Antibody Fv design against a Kozakia baliensis HTH lysR-type domain-containing protein

The target, an HTH lysR-type domain-containing protein from Kozakia baliensis: MDTRRLAAFIKVVDVGSVTRAASLLHIAQPALSQQMVALEGEFRQKLLIRSPRGVSLTPAGRALYHHAHIMLRQEAEARRSVSQPGLVVSGEVCVGLAPSSSATSLALPLLRKVRVSGVRTYGTKKVH

The starting Fv, numbered sequentially along each chain: VH: QVQLVQSGAEVKKPGASVKVSCKASGYDFLLSPMHWVRQAPGQGLEWIGKIFPDLGYTHFNQKFEDRATLTVDRSTSTVYMELSSLRSEDTAVYYCAKQEYTALYYWGQGTTVTVSS VL: DIQMTQSPSSLSASVGDRVTITCRTSGNIGNNLAWYQQKPGKAPKLLIYNVNSLADAVPSRFSGSGSGTDYTLTISSLQPEDFATYYCQHRDFRTFTFGGGTKVEIK

Folding the sequences together gives this model.
């Protein structure tokens, strides 16, 4: 599952036109149309109904639209968590990571109620 | 749970500007267009415009195109609607609304703007 | 731009009545039509999108139909909580447009 295709799919649906969405995204319309066909091929389902009035969703497309929003929100959260490791407390806590990540993988001992506990946890946990 | 929380009521004089905020939570702010809709007392709903927060791209009702501005602050997941050159007929409740698919599924609580002459 | 004409502008009905509200458009809008309910002092609430698809948690007594330029919202058995104003709405890729509204009053 390519999350970039899911984002393009959401844009096509929200705009209501492959041509207009391609213009907004600054990509060629045949390329965006091919991405929609590829997504339909992956699920072996029609997702879009195309007409002179624009595009709408099949029942399978409506289901994917719902899950695409959830998945992309989780992807954004994961990227944010990786950029600020340890910032988990509200939460994440950032402990000032350097590029050499291996030495810092256990850098959270001070805030490690994690090892025991409960809810919060930690770390890595929401990695999360 | 999608929530849209708007700024508080405003009282303005004719000729002034007003800036209403809409803070979004519970979804990825960048993925969905945010709309603004107003309703004058005793009147129907009137669409003002929309913004795609990831691109900054906007579309407006032609009636407002020269007076309305939509901006975003991505760090706070907030959309701002500014209406300039206010007149008494701009007195209304202003709503932000999140688009989902073809319709406006989630709405803010509304912000009353009063333009008193 | 597509113009939207709702009728009637208001109506009075009794609990249990079947209520029908129409929305006519100046051009063919296909499936790009939604219906909203608004109670006094509240934000609008989506009832129906895409002509005939119920939004989440909307009672099944609400239904939508229509095509081309003529669209209908039906409440099969009016309940006291259905006292509200109803709006149709059309969109294209640029703009959203609301109908003028229909106020439903309980007799």
């Amino acid at each position: 599952m390519d999350t970039r295709r899911l984002a393009a799919f959401i844009k096509v649906v929200d705009v209501g036109s492959v041509t207009r969405a391609a213009s907004l995204l600054h990509i060629a319309q045949p390329a965006l149309s091919q991405q929609m066909v590829a997504l339909e091929g992956e699920f072996r389902q029609k997702l879009l109904i195309r007409s002179p009035r624009g595009v709408s969703l099949t029942p399978a497309g409506r289901a994917l639209y719902h899950h695409a929003h959830i998945m992309l929100r989780q992807e954004a959260e994961a990227r944010r968590s990786v950029s600020q490791p340890g910032l988990v407390v509200s939460g994440e806590v950032c402990v000032g990571l350097a590029p050499s990540s291996s030495a810092t993988s256990l850098a959270l001992p001070l805030l490690r109620k994690v090892r025991v506990s409960g809810v919060r946890t930690y770390g890595t946990k929401k990695v999360h | 749970q999608v929530q849209l929380v708007q700024s508080g009521a405003e009282v303005k004089k004719p000729g002034a500007s007003v800036k209403v905020s809409c803070k979004a939570s519970g979804y990825d702010f960048l993925l969905s267009p945010m709309h603004w809709v107003r309703q004058a007392p005793g009147q129907g709903l009137e669409w003002i415009g929309k913004i795609f927060p990831d691109l900054g791209y906007t579309h407006f009702n032609q009636k407002f195109e020269d007076r309305a501005t939509l901006t975003v602050d991505r760090s706070t997941s907030t959309v701002y609607m500014e209406l300039s050159s206010l007149r008494s007929e701009d007195t209304a409740v202003y709503y932000c609304a999140k688009q989902e698919y073809t319709a406006l599924y989630y709405w803010g609580q509304g912000t009353t703007v009063t333009v008193s002459s | 731009d597509i113009q939207m004409t709702q009728s009637p502008s208001s109506l009075s009905a009794s609990v249990g009545d079947r209520v029908t509200i129409t929305c006519r458009t100046s051009g063919n809008i296909g499936n790009n039509l939604a219906w909203y309910q608004q109670k006094p002092g509240k934000a609008p609430k989506l009832l129906i999108y895409n002509v005939n698809s119920l939004a989440d948690a909307v009672p099944s007594r609400f239904s939508g139909s229509g095509s081309g330029t003529d669209y209908t919202l039906t409440i099969s058995s009016l309940q006291p909580e259905d006292f509200a104003t109803y709006y149709c709405q059309h969109r294209d890729f640029r703009t959203f447009t609301f109908g003028g509204g229909t106020k439903v009053e309980i007799k």

All structures are modelled, and each mutant's effect comes from comparing predicted interfaces rather than from measurement.

Light-chain S53T/F93R is favored by the calculation and replaces the starting design as the baseline. T53, in CDR-L2, lies against target R62, where serine made no steady contact. In CDR-L3, F93 rested on target R20, whereas R93 lies along target R53 and hydrogen bonds to the backbone of P52 and R53. This hold on an exposed loop may outweigh the salt bridge lost between heavy-chain E100 and target R62 as the pose shifts, though neither mutation is tested alone.

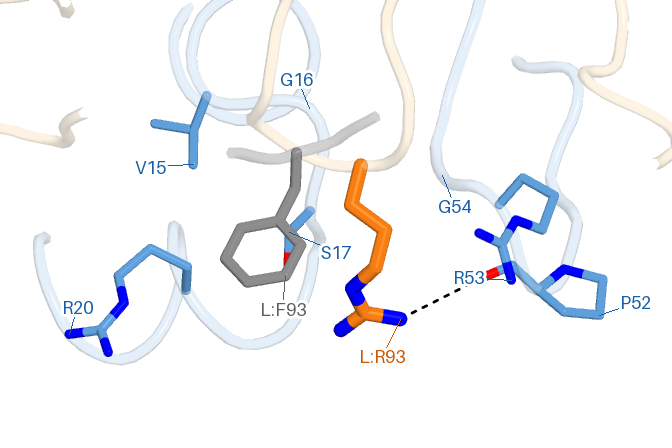
Light-chain F93R near target R20, P52 and R53, with the old side chain gray, the new one orange and target residues blue. Only one of the repeated predictions is pictured each time, with dashes for its possible hydrogen bonds; the text goes by what most predictions agree on, which may be fewer bonds.

Heavy-chain T102D with light-chain N50K is strongly disfavored. The original residues, in CDR-H3 and CDR-L2, only graze target S56 and L57. The mutant has no reliable pose to interpret, but charges may be hard to accommodate beside this strand.

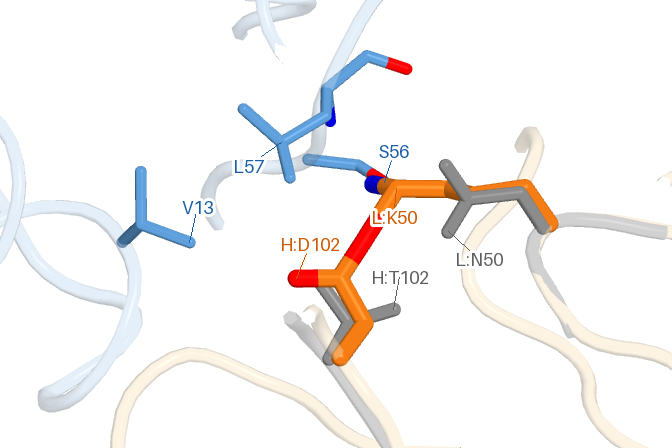
Heavy-chain T102D and light-chain N50K laid onto the baseline pose, near target V13, S56 and L57.

The calculation also weighs heavily against heavy-chain D28N with light-chain R93G/T95R, again finding no dependable pose. Glycine removes the side chain that lay along target R53, while D28 and T95 had no steady contacts to lose. Any of the three could be responsible.

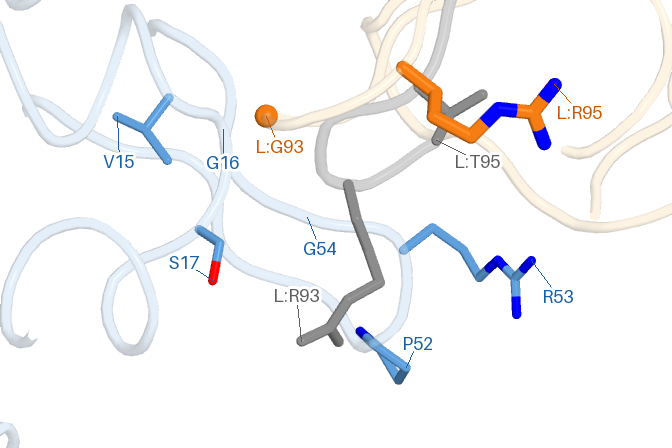
Light-chain R93G/T95R laid onto the baseline pose, near target V15 to S17 and P52 to G54.

Heavy-chain D28F with light-chain Y49F is favored and becomes the baseline. In CDR-H1, phenylalanine replaces an idle aspartate and settles on target L72, R73 and A76, a helical surface whose largely aliphatic side chains suit a ring. Framework F49 meets target R62 just as tyrosine did. F28 is therefore the likelier contributor, although the pose also moves.

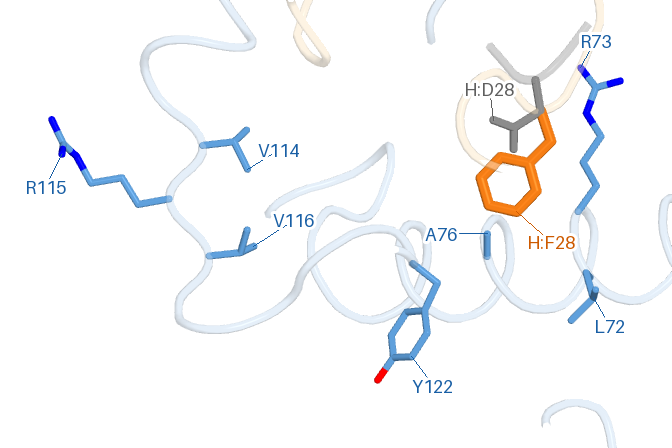
Heavy-chain D28F beside target L72, R73 and A76.

Heavy-chain Y57I/E100I is disfavored. I57, in CDR-H2, still meets target L24, and position 100 still only brushes target Y65, so the local contacts explain little. The cost may lie in a shifted pose, which separates heavy-chain F28 from target L72 and light-chain R94 from target V15.

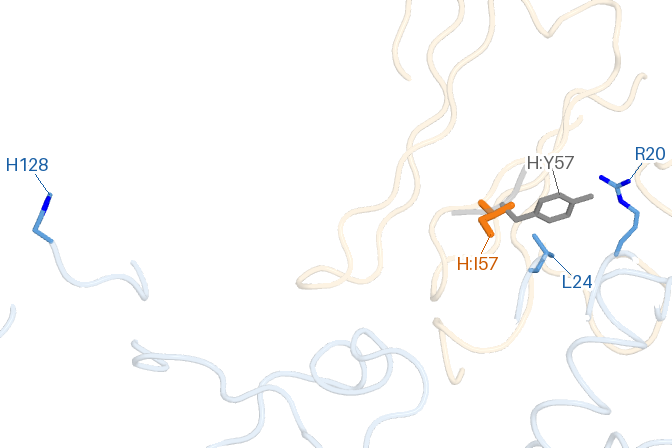
Heavy-chain Y57I near target R20 and L24.

Pairing heavy-chain F52L with light-chain N28T makes little difference, and the baseline stays. The CDR-H2 ring covered target K11, D14 and V15, whereas leucine reaches only K11. A new hydrogen bond from heavy-chain K50 to the target D14 backbone may compensate. Light-chain position 28 stays at the fringe of target R53.

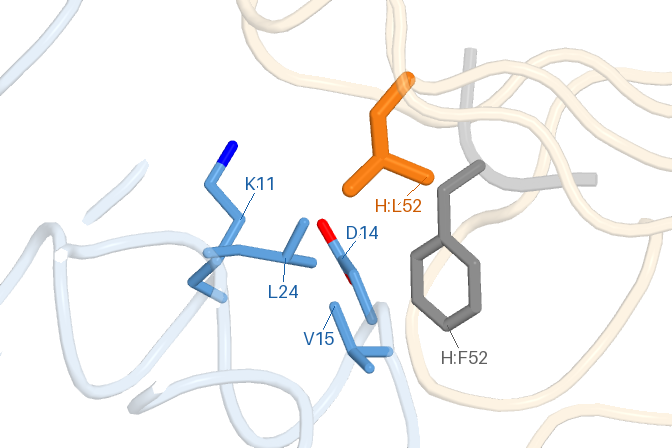
Heavy-chain F52L beside target K11, D14, V15 and L24.

The calculation favors heavy-chain L55D/E100Y with light-chain G30I, and all three carry forward into the baseline. Each replaces a residue with only marginal contact. D55 forms a salt bridge with target K11. Y100 lies against target Y65 and H69 and hydrogen bonds to H66. In CDR-L1, I30 supplies a nonpolar side chain that spans target R53 to S56. The pose shifts, and this mutant alone cannot apportion the gain.

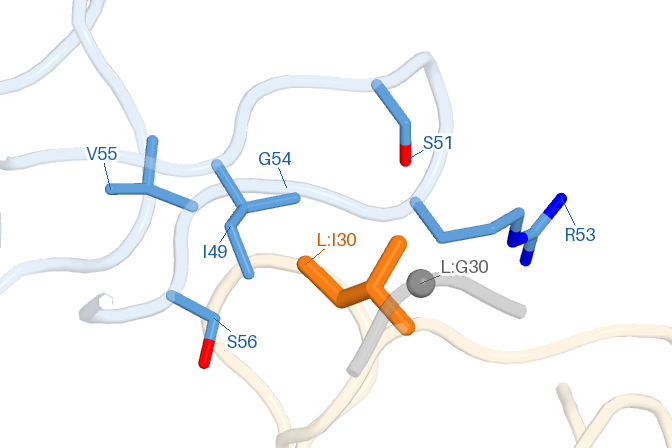
Light-chain G30I beside target R53, G54, V55 and S56.

Heavy-chain D54W/Y100Q/Y101L comes out disfavored. W54 gives up a salt bridge with target K11 and meets target L108 instead, while heavy-chain F52 also leaves K11 in the altered pose. Q100 retains only a faint contact with target Y65. L101 keeps the tyrosine's contacts with target L57, R62 and Y65. The weakened hold on K11 is one plausible cause.

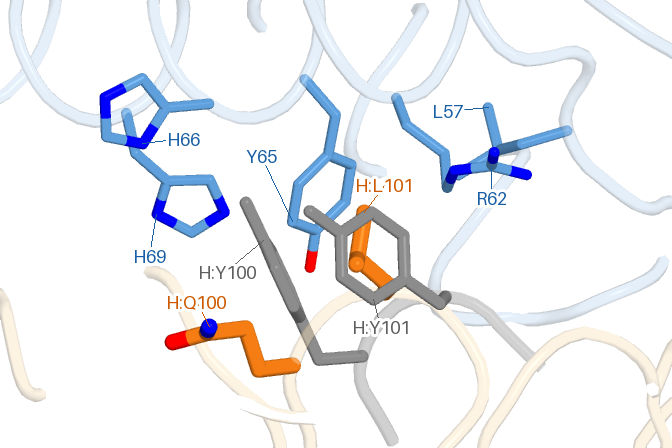
Heavy-chain Y100Q/Y101L beside target L57, R62, Y65, H66 and H69.

For heavy-chain P33D/Y57F, the result is strongly unfavorable. Proline in CDR-H1 rested against target D14, and aspartate puts a like charge there. F57 keeps the tyrosine's contacts with target R20 and L24, making repulsion at position 33 the likelier explanation. The pose shifts too, taking heavy-chain F52 off target K11 and light-chain I30 off target R53.

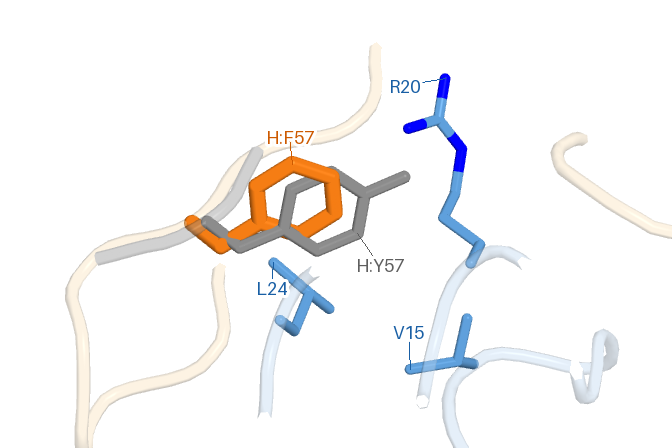
Heavy-chain Y57F beside target V15, R20 and L24.

Light-chain N31Y/R91Y is disfavored by the calculation. Y31 loses the asparagine's slight contact with target I49 and S56. R91, in CDR-L3, hydrogen bonded to the backbone of target V13, D14 and V55, whereas tyrosine bonds to D14, V15 and G16 in a shifted pose. Arginine may fit better because its several donors can bridge a helix end and a separate strand.

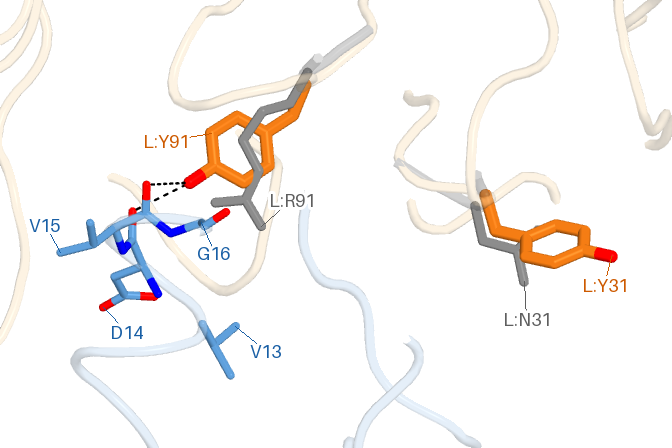
Light-chain N31Y/R91Y, with the old binder laid onto the new pose, near target V13 to G16.

Heavy-chain L31F with light-chain N50L/D92N is essentially neutral and is not kept. F31 retains target L72 but loses I10 and H69. L50 trades a hydrogen bond to target S56 for packing against L57 and R62, and N92 gives up a salt bridge with target R53. Gains and losses may cancel. The tolerance of leucine at 50 is consistent with charge having been the trouble in the N50K mutant.

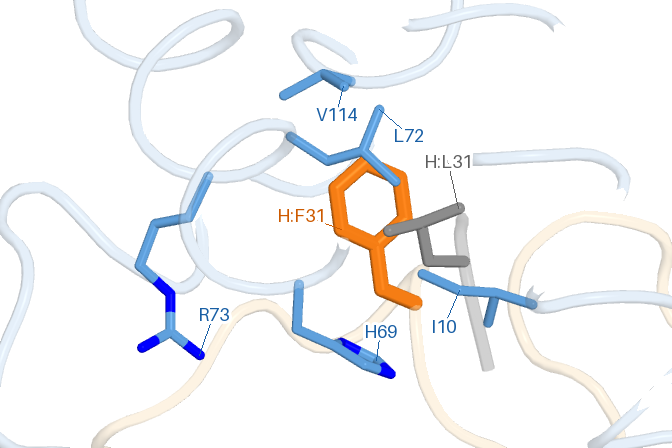
Heavy-chain L31F near target I10, H69 and L72.

With heavy-chain D55V/Y100G, the calculation shows no real change, and the baseline stands. V55 loses the salt bridge to target K11, and G100 loses the ring's contacts with target Y65, H66 and H69. Both side chains thus appear dispensable. This points to light-chain I30 as the main source of the gain when the three arrived together, and to position 54 or 101 as the problem in D54W/Y100Q/Y101L.

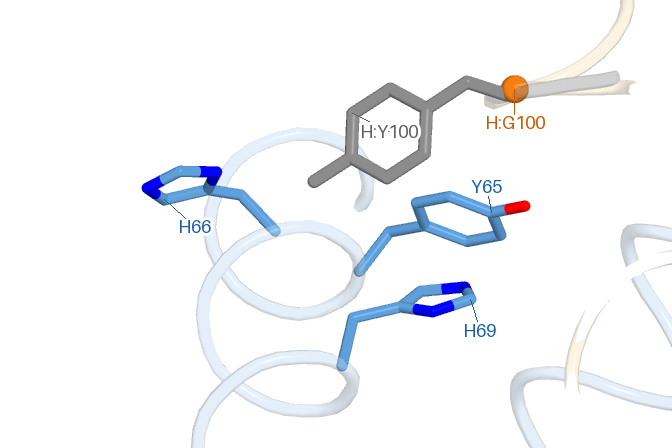
Heavy-chain Y100G beside target Y65, H66 and H69.

Heavy-chain L31I with light-chain R93G is neither favored nor disfavored, so neither mutation is kept. I31 preserves contact with target I10, H69 and L72. G93 keeps the backbone hydrogen bond to target R53, shedding the other contacts along with a close approach of like charges. The arginine side chain seems optional here. The earlier R93G mutant may therefore have suffered from heavy-chain D28N or light-chain T95R, although its baseline differed.

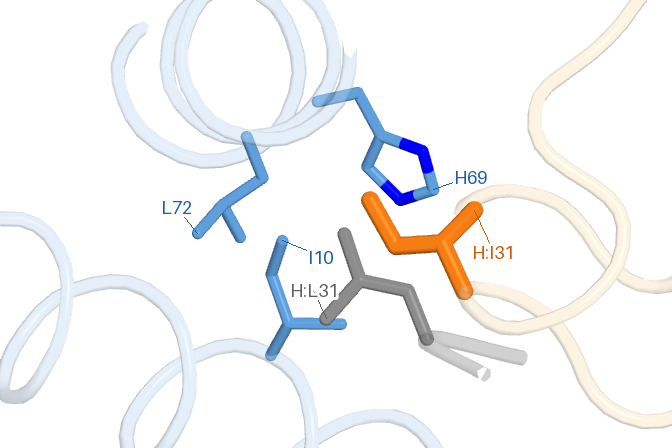
Heavy-chain L31I beside target I10, H69 and L72.

Light-chain I30V/T53V/R94K leaves the outcome about level and the baseline unchanged. V30 still covers target G54 and S56, exchanging R53 and V55 for I49 and S51. V53 loses the hydrogen bond to target R62 and most of the packing. K94 stays on target V15 and R20 but leaves S17. These positions seem to accept side chains of similar shape.

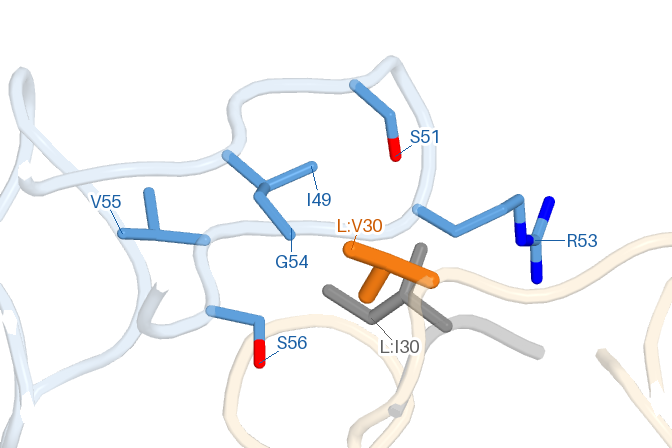
Light-chain I30V beside target I49, S51 and R53 to S56.

The best design carries heavy-chain D28F/L55D/E100Y and light-chain G30I/Y49F/S53T/F93R. The calculation strongly favors it over the start and predicts its interface with confidence.

Its sequence: VH: QVQLVQSGAEVKKPGASVKVSCKASGYFFLLSPMHWVRQAPGQGLEWIGKIFPDDGYTHFNQKFEDRATLTVDRSTSTVYMELSSLRSEDTAVYYCAKQYYTALYYWGQGTTVTVSS VL: DIQMTQSPSSLSASVGDRVTITCRTSGNIINNLAWYQQKPGKAPKLLIFNVNTLADAVPSRFSGSGSGTDYTLTISSLQPEDFATYYCQHRDRRTFTFGGGTKVEIK

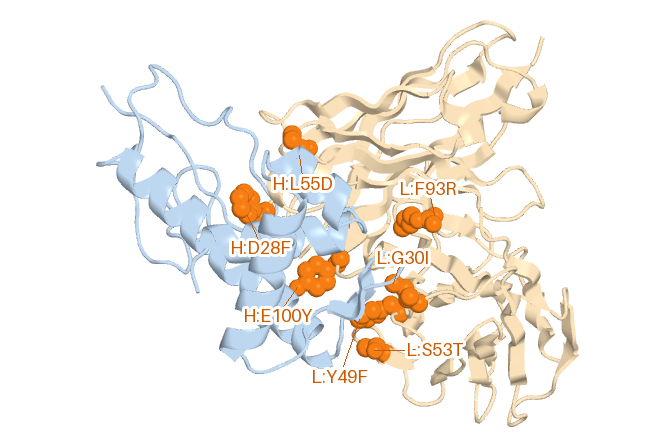
The final complex, with the target pale blue, the binder pale orange and side chains that differ from the start as orange spheres.

For this target, the predictions favor nonpolar cover at two sites: an aromatic ring at heavy-chain 28 over target L72, R73 and A76, and a branched aliphatic residue at light-chain 30 over the target segment around G54 to S56. Between them, they favor keeping light-chain R91 on the target backbone, heavy-chain D54 paired with target K11, and heavy-chain Y101 against target L57, R62 and Y65. Heavy-chain 31 and 52 accept other hydrophobic residues, heavy-chain 55 and 100 are permissive, and light-chain 93 appears to need mainly its backbone. The clearest thing to avoid is an acid at heavy-chain 33, facing target D14. New charges at heavy-chain 102 and light-chain 50 or 95 are also suspect, as is isoleucine in place of the ring at heavy-chain 57, though each of these was tested only alongside other mutations.